# Substitutions in an antibody Fv against a DUF2750 protein

Target, a DUF2750 domain-containing protein from Eubacteriales: MTSKEIQGVFAADKSKQYEYFIKKVADFEEVWSLKDDEGWATLGLEDREYFPVWPTREMAQLCAEEEWASYYPESIELEEFLTEWLSGLQEDNIRVTVMWHSGEGIDPDWERLKADIENELEKY

Starting Fv: VH: QVQLVQSGAEVKKPGASVKVSCKASGYTFKGFVMHWVRQAPGQGLEWIGKIYNRIGNTHFNQKFEDRATLTVDRSTSTVYMELSSLRSEDTAVYYCAKTDNTTMAYWGQGTTVTVSS VL: DIQMTQSPSSLSASVGDRVTITCRTSGNIDDDLAWYQQKPGKAPKLLIYNADNLADAVPSRFSGSGSGTDYTLTISSLQPEDFATYYCQHDNNFSSTFGGGTKVEIK

Folding the sequences together gives this model.
Amino acid sequence: MTSKEIQGVFAADKSKQYEYFIKKVADFEEVWSLKDDEGWATLGLEDREYFPVWPTREMAQLCAEEEWASYYPESIELEEFLTEWLSGLQEDNIRVTVMWHSGEGIDPDWERLKADIENELEKY
Amino acid sequence: QVQLVQSGAEVKKPGASVKVSCKASGYTFKGFVMHWVRQAPGQGLEWIGKIYNRIGNTHFNQKFEDRATLTVDRSTSTVYMELSSLRSEDTAVYYCAKTDNTTMAYWGQGTTVTVSS
Amino acid sequence: DIQMTQSPSSLSASVGDRVTITCRTSGNIDDDLAWYQQKPGKAPKLLIYNADNLADAVPSRFSGSGSGTDYTLTISSLQPEDFATYYCQHDNNFSSTFGGGTKVEIK
Repeated sequence: MTSKEIQGVFAADKSKQYEYFIKKVADFEEVWSLKDDEGWATLGLEDREYFPVWPTREMAQLCAEEEWASYYPESIELEEFLTEWLSGLQEDNIRVTVMWHSGEGIDPDWERLKADIENELEKY
Repeated sequence: QVQLVQSGAEVKKPGASVKVSCKASGYTFKGFVMHWVRQAPGQGLEWIGKIYNRIGNTHFNQKFEDRATLTVDRSTSTVYMELSSLRSEDTAVYYCAKTDNTTMAYWGQGTTVTVSS
Repeated sequence: DIQMTQSPSSLSASVGDRVTITCRTSGNIDDDLAWYQQKPGKAPKLLIYNADNLADAVPSRFSGSGSGTDYTLTISSLQPEDFATYYCQHDNNFSSTFGGGTKVEIK
């Protein structure tokens, strides 16, 4: 991914960013987040905790700033994400925020996110 | 069946540290939250903090934030609570508790920590 | 942080009585409230979750109700084994808070 491509995706409206995420994770069969030696990054909004995800290493790396400056991109295999991670995050009541950038993201519930990715996978 | 087994009683002097273990069994060791709660003699329940096993994040009661540490050893399914700079007021029974659907459904047997000169 | 005010701090009742215990919160907790029973020398036991759901193997004489900032635990007909201390509790992703407890004693 080029810096210009990344900037263009983040400049699109939220529905386009979400569609981009769904298509990329279905195509590449991996989901990216940030972690350090102790654990994975999360963020808090309005007394809710969110697990951030991005479709590429480069997009996750762009967001490794400020409180996440010591974090590094790490991938999760898509099958593991769909079958284990989403249910585990739901059990922990940790929501998912997609394409988090500049204080904003898309926050589907766990079942909707799983369904949208599975629906995209059916196109292949 | 979910079971939580804690380490044995501890006697400590003021200024020391204590590390209490909580070994979990009878469930998938992914996607759970472990809480630590204490109860001083004759007092109510006081929340210390929690750790999310899958993602490793911790959150603490502000009262303990600078003295408490929670860690997990996923290979042994064991969570640890360490409390430093102990004082007599830290004398209590310390419990681990595992959530089920965001509530503390399973509790360890408790570990008595006594802090005295 | 949500403050939890539990009342009464203690009560005396007879076997067969209807007992109610209240828990008031400093802000709306959206029914994310649990009730626990604790007997002396034992770990707490979950009774009610999400304000009104009965936990597994808990007798039906226990019930939870309320919404917003006001919640109630009810024991419809007190039994000898129900003499204990009861706690309300709220949890979110970042913290957990217990009420001060209500000791239920036999009259």

The site is largely acidic, spanning a helical stretch from target Glu80 to Asp92, strand residues including Arg48 and Glu49, and loops carrying Trp40, Thr42 and Ile94. Binder residues are marked VH or VL, and numbering is sequential along each chain.

All structures and binding effects described here are computed predictions, not laboratory measurements. Each mutant is built on and compared with the current lead, initially the starting Fv.

## VH p.Phe32Asp, p.Val33Tyr and p.Tyr52Thr

What happens when CDR-H1 gains aspartate and tyrosine, and CDR-H2 threonine? Predicted affinity decreases. Originally, VH Phe32 and Val33 contact target Asp92, while VH Tyr52 hydrogen-bonds to target Glu49. The mutant has no reliable modelled complex, and no single substitution can be blamed.

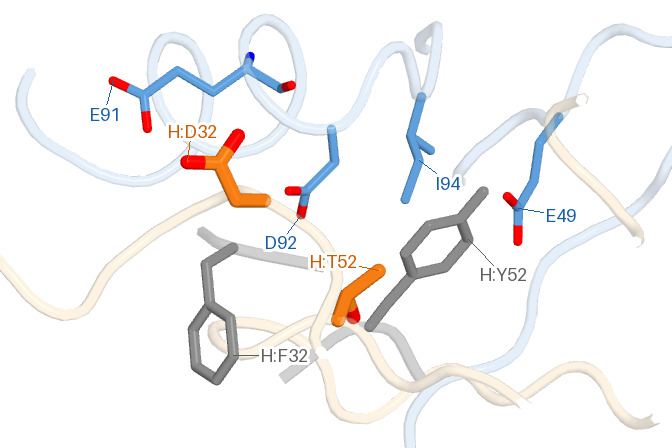
VH p.Tyr52Thr and p.Phe32Asp near target Glu49 and Asp92, with old side chains gray, new ones orange and target residues blue. Here and below, any dashes link polar atoms that lie close in one sampled model; the text counts only contacts that most of the models share.

## VH p.Phe32Ile, p.Arg54Ser and p.Gly56Lys

Does moving a positive charge along CDR-H2 help, alongside isoleucine in CDR-H1? The mutant ranks worse. It removes VH Arg54, which rests against target Glu84 and Trp85, and enlarges a glycine near target Glu38. Either might matter, but the new geometry is uncertain.

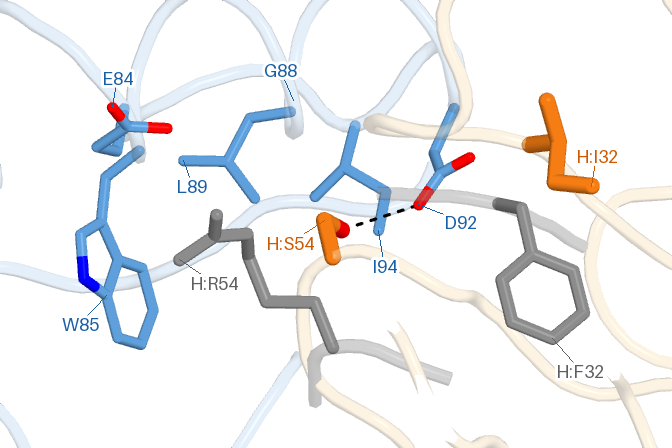
VH p.Arg54Ser and p.Phe32Ile near target Glu84, Trp85 and Asp92.

## VL p.Phe94His

Can histidine replace phenylalanine in CDR-L3? Predicted affinity falls. VL Phe94 lies against target Gly44, Asp47, Arg48 and Glu49. Histidine cannot be placed confidently, but its smaller, more polar ring may cover this surface less well.

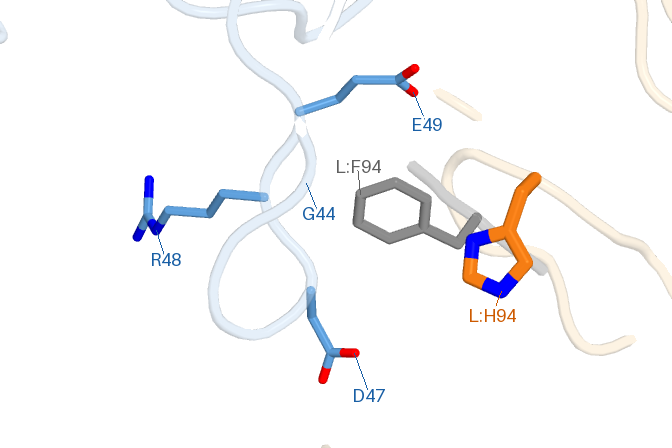
VL p.Phe94His beside target Gly44, Asp47, Arg48 and Glu49.

## VH p.Arg54Thr

How does threonine fare in place of the CDR-H2 arginine? It ranks worse. No dependable pose emerges; a short, neutral side chain probably lacks arginine's reach toward target Glu84 and Trp85.

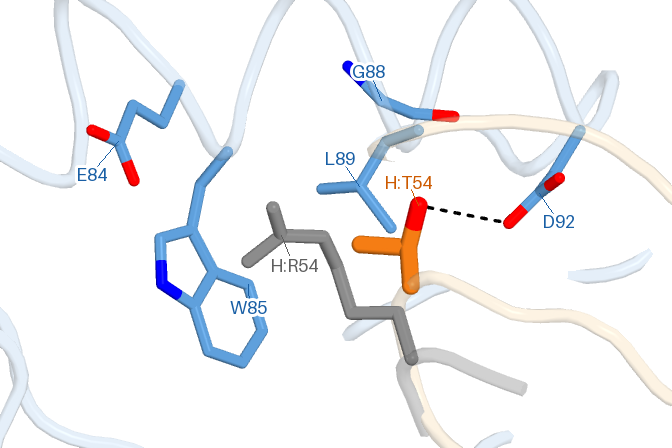
VH p.Arg54Thr beside target Glu84 and Trp85.

## VH p.Phe29Ser and p.Val33Thr, VL p.Asn93Arg

What do two hydroxyls in CDR-H1 and an arginine in CDR-L3 bring? Predicted affinity increases, and this becomes the current lead.

VH Ser29 touches target Glu91, whereas phenylalanine has no steady contact. VH Thr33, similar in shape to valine, replaces simple packing on target Asp92 with hydrogen bonds. VL Arg93 leans on target Asp47, giving up asparagine's bonds to the backbone of target Glu49 and Asn93. The gain belongs to the combination.

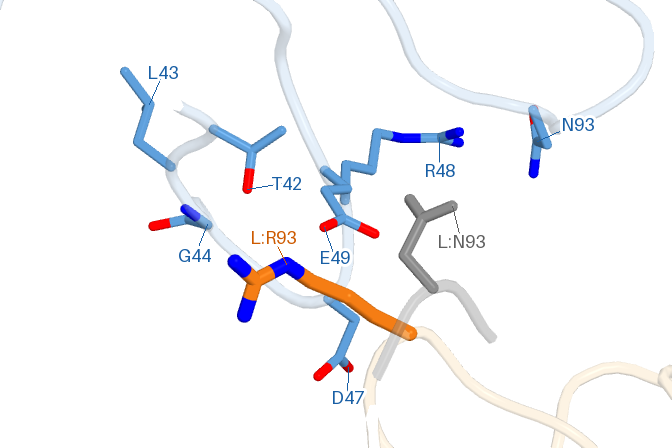
VL p.Asn93Arg near target Asp47, Glu49 and Asn93.

## VH p.Arg54Tyr

Would an aromatic ring serve at this CDR-H2 position? The mutant ranks far worse. In the current lead, VH Arg54 forms salt bridges with target Glu80 and Glu84. Tyrosine's placement is unresolved, but this result and threonine's suggest that positive charge matters.

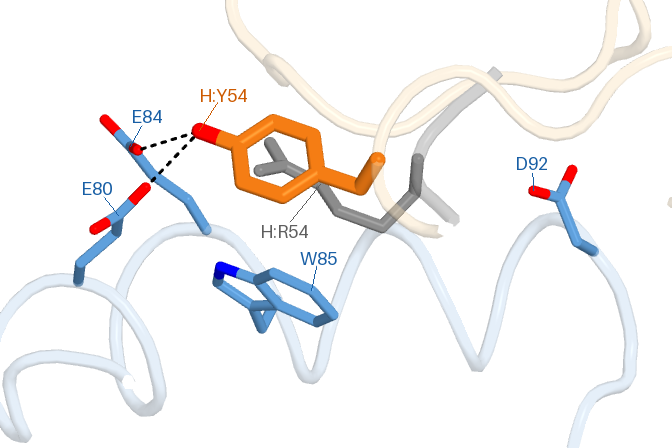
VH p.Arg54Tyr near target Glu80, Glu84 and Trp85.

## VL p.Arg93Asn

What if CDR-L3 gets its asparagine back? Predicted affinity increases greatly. VL Asn93 again bonds to the backbone of target Glu49 and Asn93, and VH Asn57 recovers a hydrogen bond to target Thr42. A compact amide apparently fits better than a long cation, despite the nearby acids. This becomes the current lead, retaining VH Ser29 and Thr33.

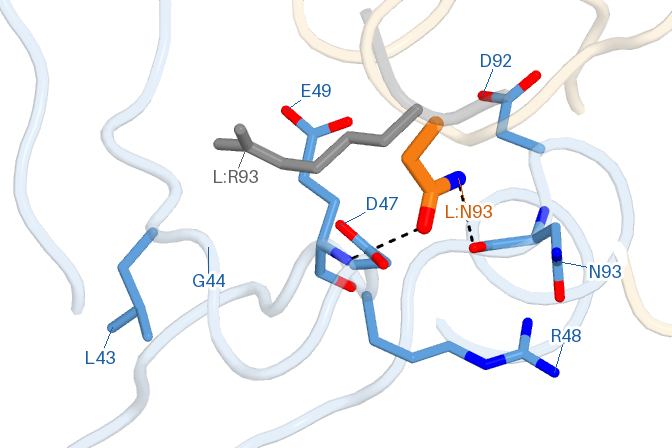
VL p.Arg93Asn near target Asp47, Glu49 and Asn93.

## VH p.Ser29Pro and p.Thr33Val, VL p.Phe94Tyr

How do proline and valine in CDR-H1 combine with tyrosine in CDR-L3? They rank far worse, with no trustworthy pose. Valine removes the hydroxyl serving target Asp92, though proline's stiffness or tyrosine's added hydroxyl could also contribute.

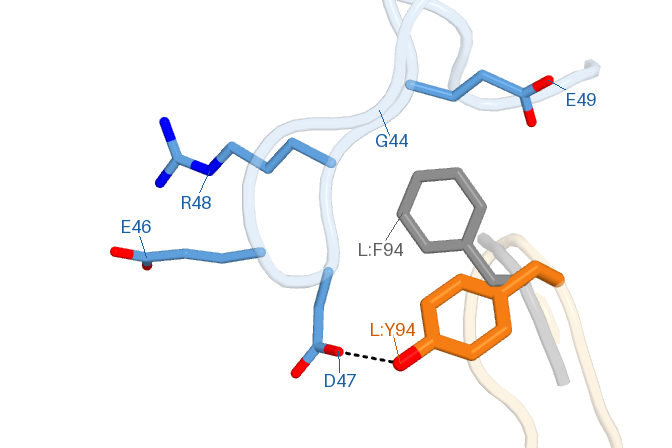
VL p.Phe94Tyr beside target Gly44, Asp47, Arg48 and Glu49.

## VH p.Thr33Asn and p.Arg54Ile, VL p.Asn93Tyr

What follows from changing CDR-H1, CDR-H2 and CDR-L3 together? Predicted affinity drops sharply. The replaced residues bond to target Asp92, Glu84 and the backbone of Glu49 and Asn93. The new arrangement is uncertain, and the individual costs cannot be separated.

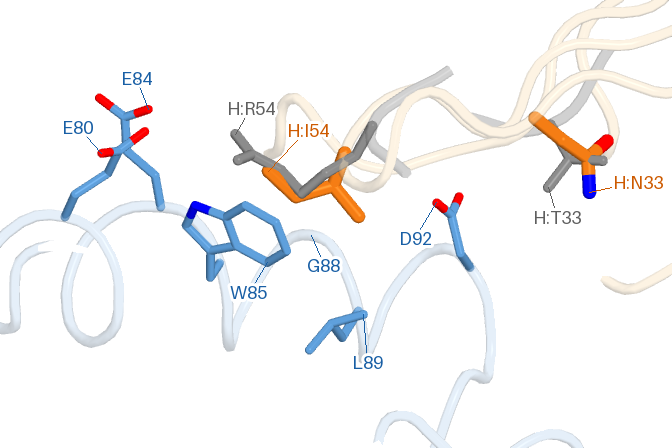
VH p.Arg54Ile and p.Thr33Asn near target Glu84, Trp85 and Asp92.

## VH p.Asp100Glu

Does a longer acid in CDR-H3 make a difference? The mutant ranks better and becomes the current lead. VH Asp100 has no steady partner, whereas VH Glu100 makes a backbone hydrogen bond with target Glu91. VH Thr99 and Thr102 gain bonds to that glutamate too. Since charge is unchanged, the benefit plausibly comes from how the loop settles.

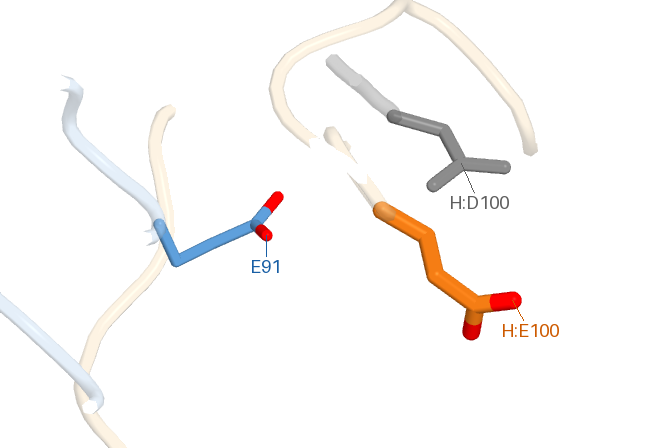
VH p.Asp100Glu beside target Glu91.

## VH p.Thr33Asn

Can an amide stand in for the CDR-H1 hydroxyl? Predicted affinity decreases steeply. Threonine hydrogen-bonds to target Asp92, but asparagine only grazes it, and VH Thr99 loses its bond to target Glu91. Polarity alone seems insufficient without threonine's geometry.

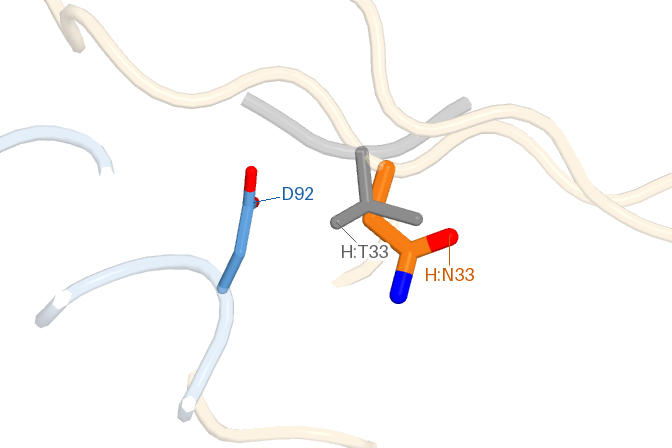
VH p.Thr33Asn beside target Asp92.

## VH p.Gly31Pro

How does CDR-H1 respond to proline in place of glycine? The mutant ranks far worse. Proline settles against target Gly88, which glycine only brushes, but the backbone bond between VH Thr33 and target Asp92 disappears, as do bonds to target Trp40 and Glu91. The rigid ring may shift the loop's fit.

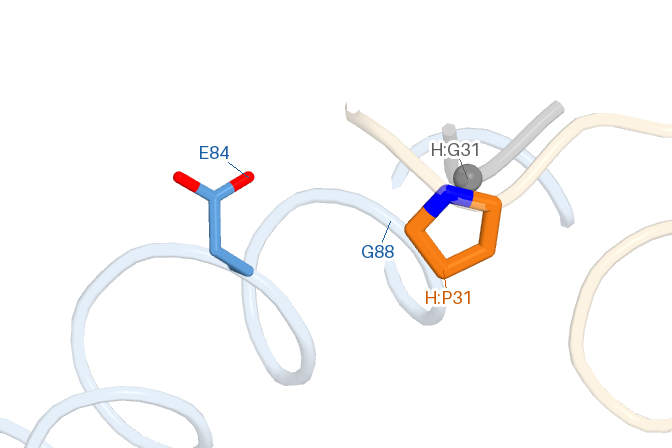
VH p.Gly31Pro near target Glu84 and Gly88.

## VH p.Phe32Tyr

What does a hydroxyl add to this CDR-H1 ring? Predicted affinity is essentially unchanged, so the current lead stays. Both residues merely skim target Glu91 and Asp92, and the hydroxyl apparently finds no useful partner.

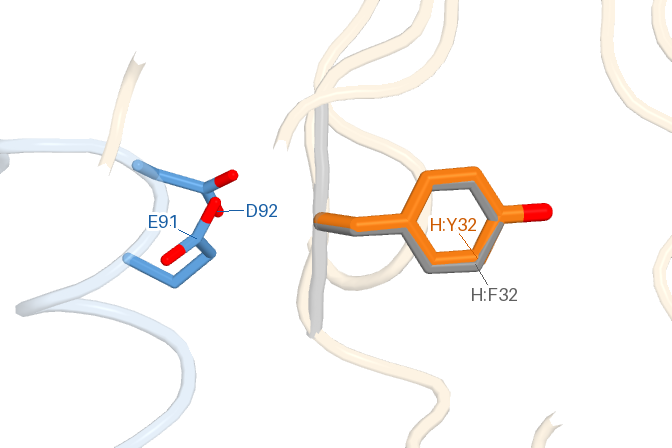
VH p.Phe32Tyr near target Glu91 and Asp92.

## VH p.Ile55Asn

Is a polar residue suitable in place of the CDR-H2 isoleucine? It ranks far worse. VH Ile55 nestles against target Trp40 and Trp85 and pairs backbones with the former. The mutant yields no convincing complex, but an amide is probably a poor match for these aromatic surfaces.

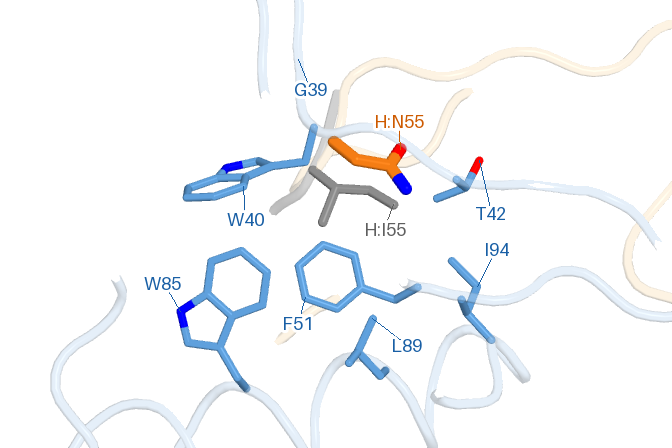
VH p.Ile55Asn near target Trp40, Phe51 and Trp85.

## VH p.Asn57Glu

What about an acid further along CDR-H2? A large decrease in predicted affinity follows. Glutamate keeps asparagine's hydrogen bond to target Thr42 but loses the one to the target Trp40 backbone. It also sits close to target Glu49, and repulsion may explain why that residue loses its bond with VH Tyr52.

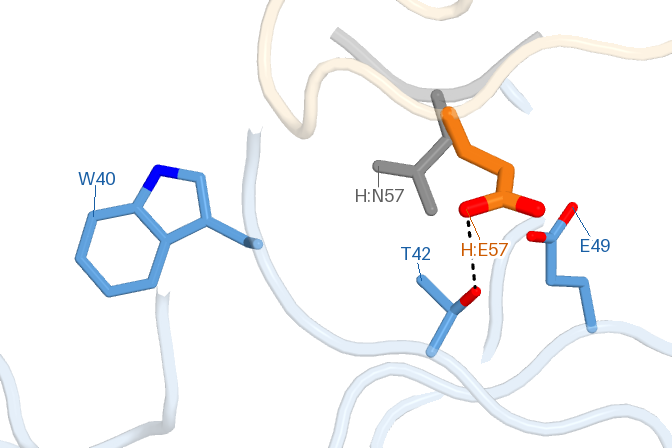
VH p.Asn57Glu near target Trp40, Thr42 and Glu49.

## VH p.Tyr52Gly and p.Ile55Phe, VL p.Asn93Ser

Can CDR-H2 carry its aromatic ring elsewhere while CDR-L3 takes serine? The combination ranks far worse and cannot be positioned reliably. It replaces two hydrogen-bond partners of target Glu49 and adds bulk beside the target tryptophans; any of these could be responsible.

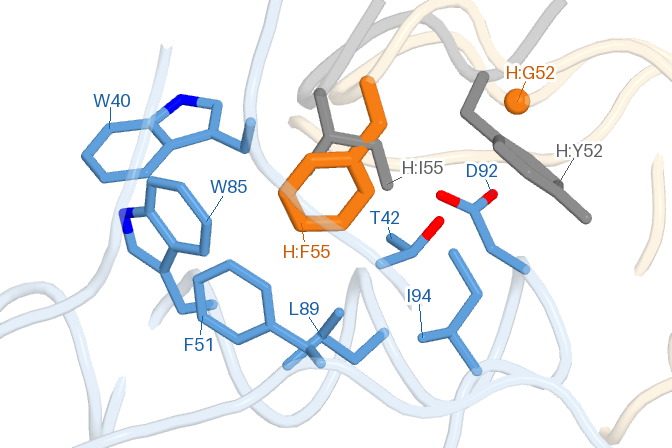
VH p.Ile55Phe and p.Tyr52Gly near target Trp40, Trp85 and Ile94.

## VH p.Thr99Ala

What does trimming this CDR-H3 threonine do? Predicted affinity decreases. Alanine cannot keep threonine's hydrogen bond to target Glu91, and VH Glu100 and Asn101 lose their backbone bonds to it too. New CDR-H1 contacts apparently do not compensate.

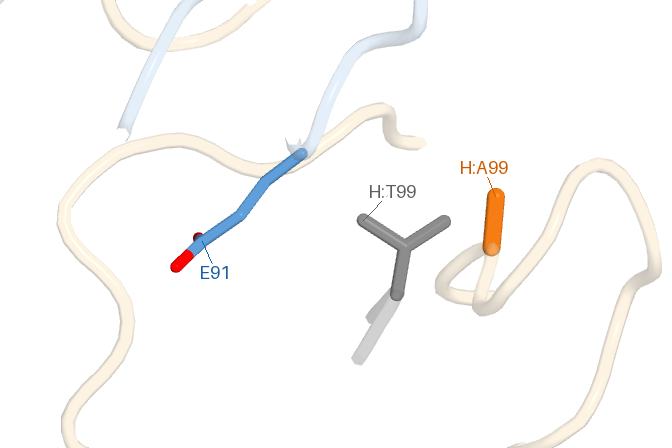
VH p.Thr99Ala beside target Glu91.

## The final design and what the target wants

The best design carries VH p.Phe29Ser, p.Val33Thr and p.Asp100Glu. It ranks far better than the starting Fv and has a confidently predicted interface.

Final Fv: VH: QVQLVQSGAEVKKPGASVKVSCKASGYTSKGFTMHWVRQAPGQGLEWIGKIYNRIGNTHFNQKFEDRATLTVDRSTSTVYMELSSLRSEDTAVYYCAKTENTTMAYWGQGTTVTVSS VL: DIQMTQSPSSLSASVGDRVTITCRTSGNIDDDLAWYQQKPGKAPKLLIYNADNLADAVPSRFSGSGSGTDYTLTISSLQPEDFATYYCQHDNNFSSTFGGGTKVEIK

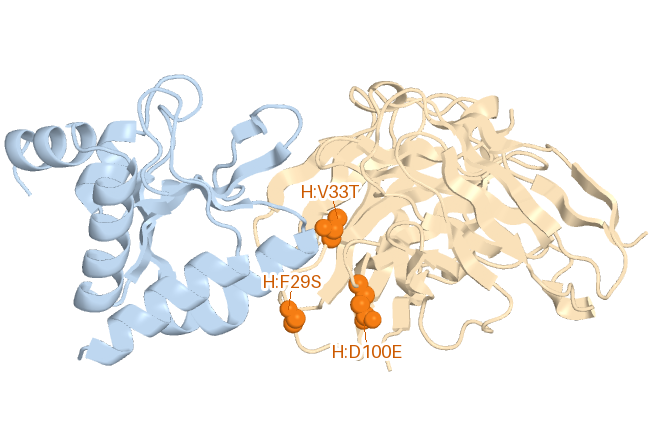
The final complex, with the target pale blue, the binder pale orange and side chains that differ from the start as orange spheres.

The predictions favor well-placed hydrogen bonds to the target's acids: VH Thr33 to target Asp92, and VH Thr99 with the adjoining Glu100-containing loop to target Glu91. VH Tyr52 and His59 bond to target Glu49, though neither is tested alone.

In CDR-H2, they favor a long cation at VH 54 for target Glu80 and Glu84, hydrophobic isoleucine at VH 55 for the target tryptophans, and a neutral amide at VH 57. CDR-L3 does best with asparagine at VL 93 to bond the target backbone and phenylalanine at VL 94 for packing.

VH 32 tolerates tyrosine, but the predictions argue against proline at VH 31, asparagine at VH 33 or 55, a neutral residue at VH 54 and an acid at VH 57. Even on this acidic surface, positive charge is favored only where it fits, as at VH 54 and not at VL 93.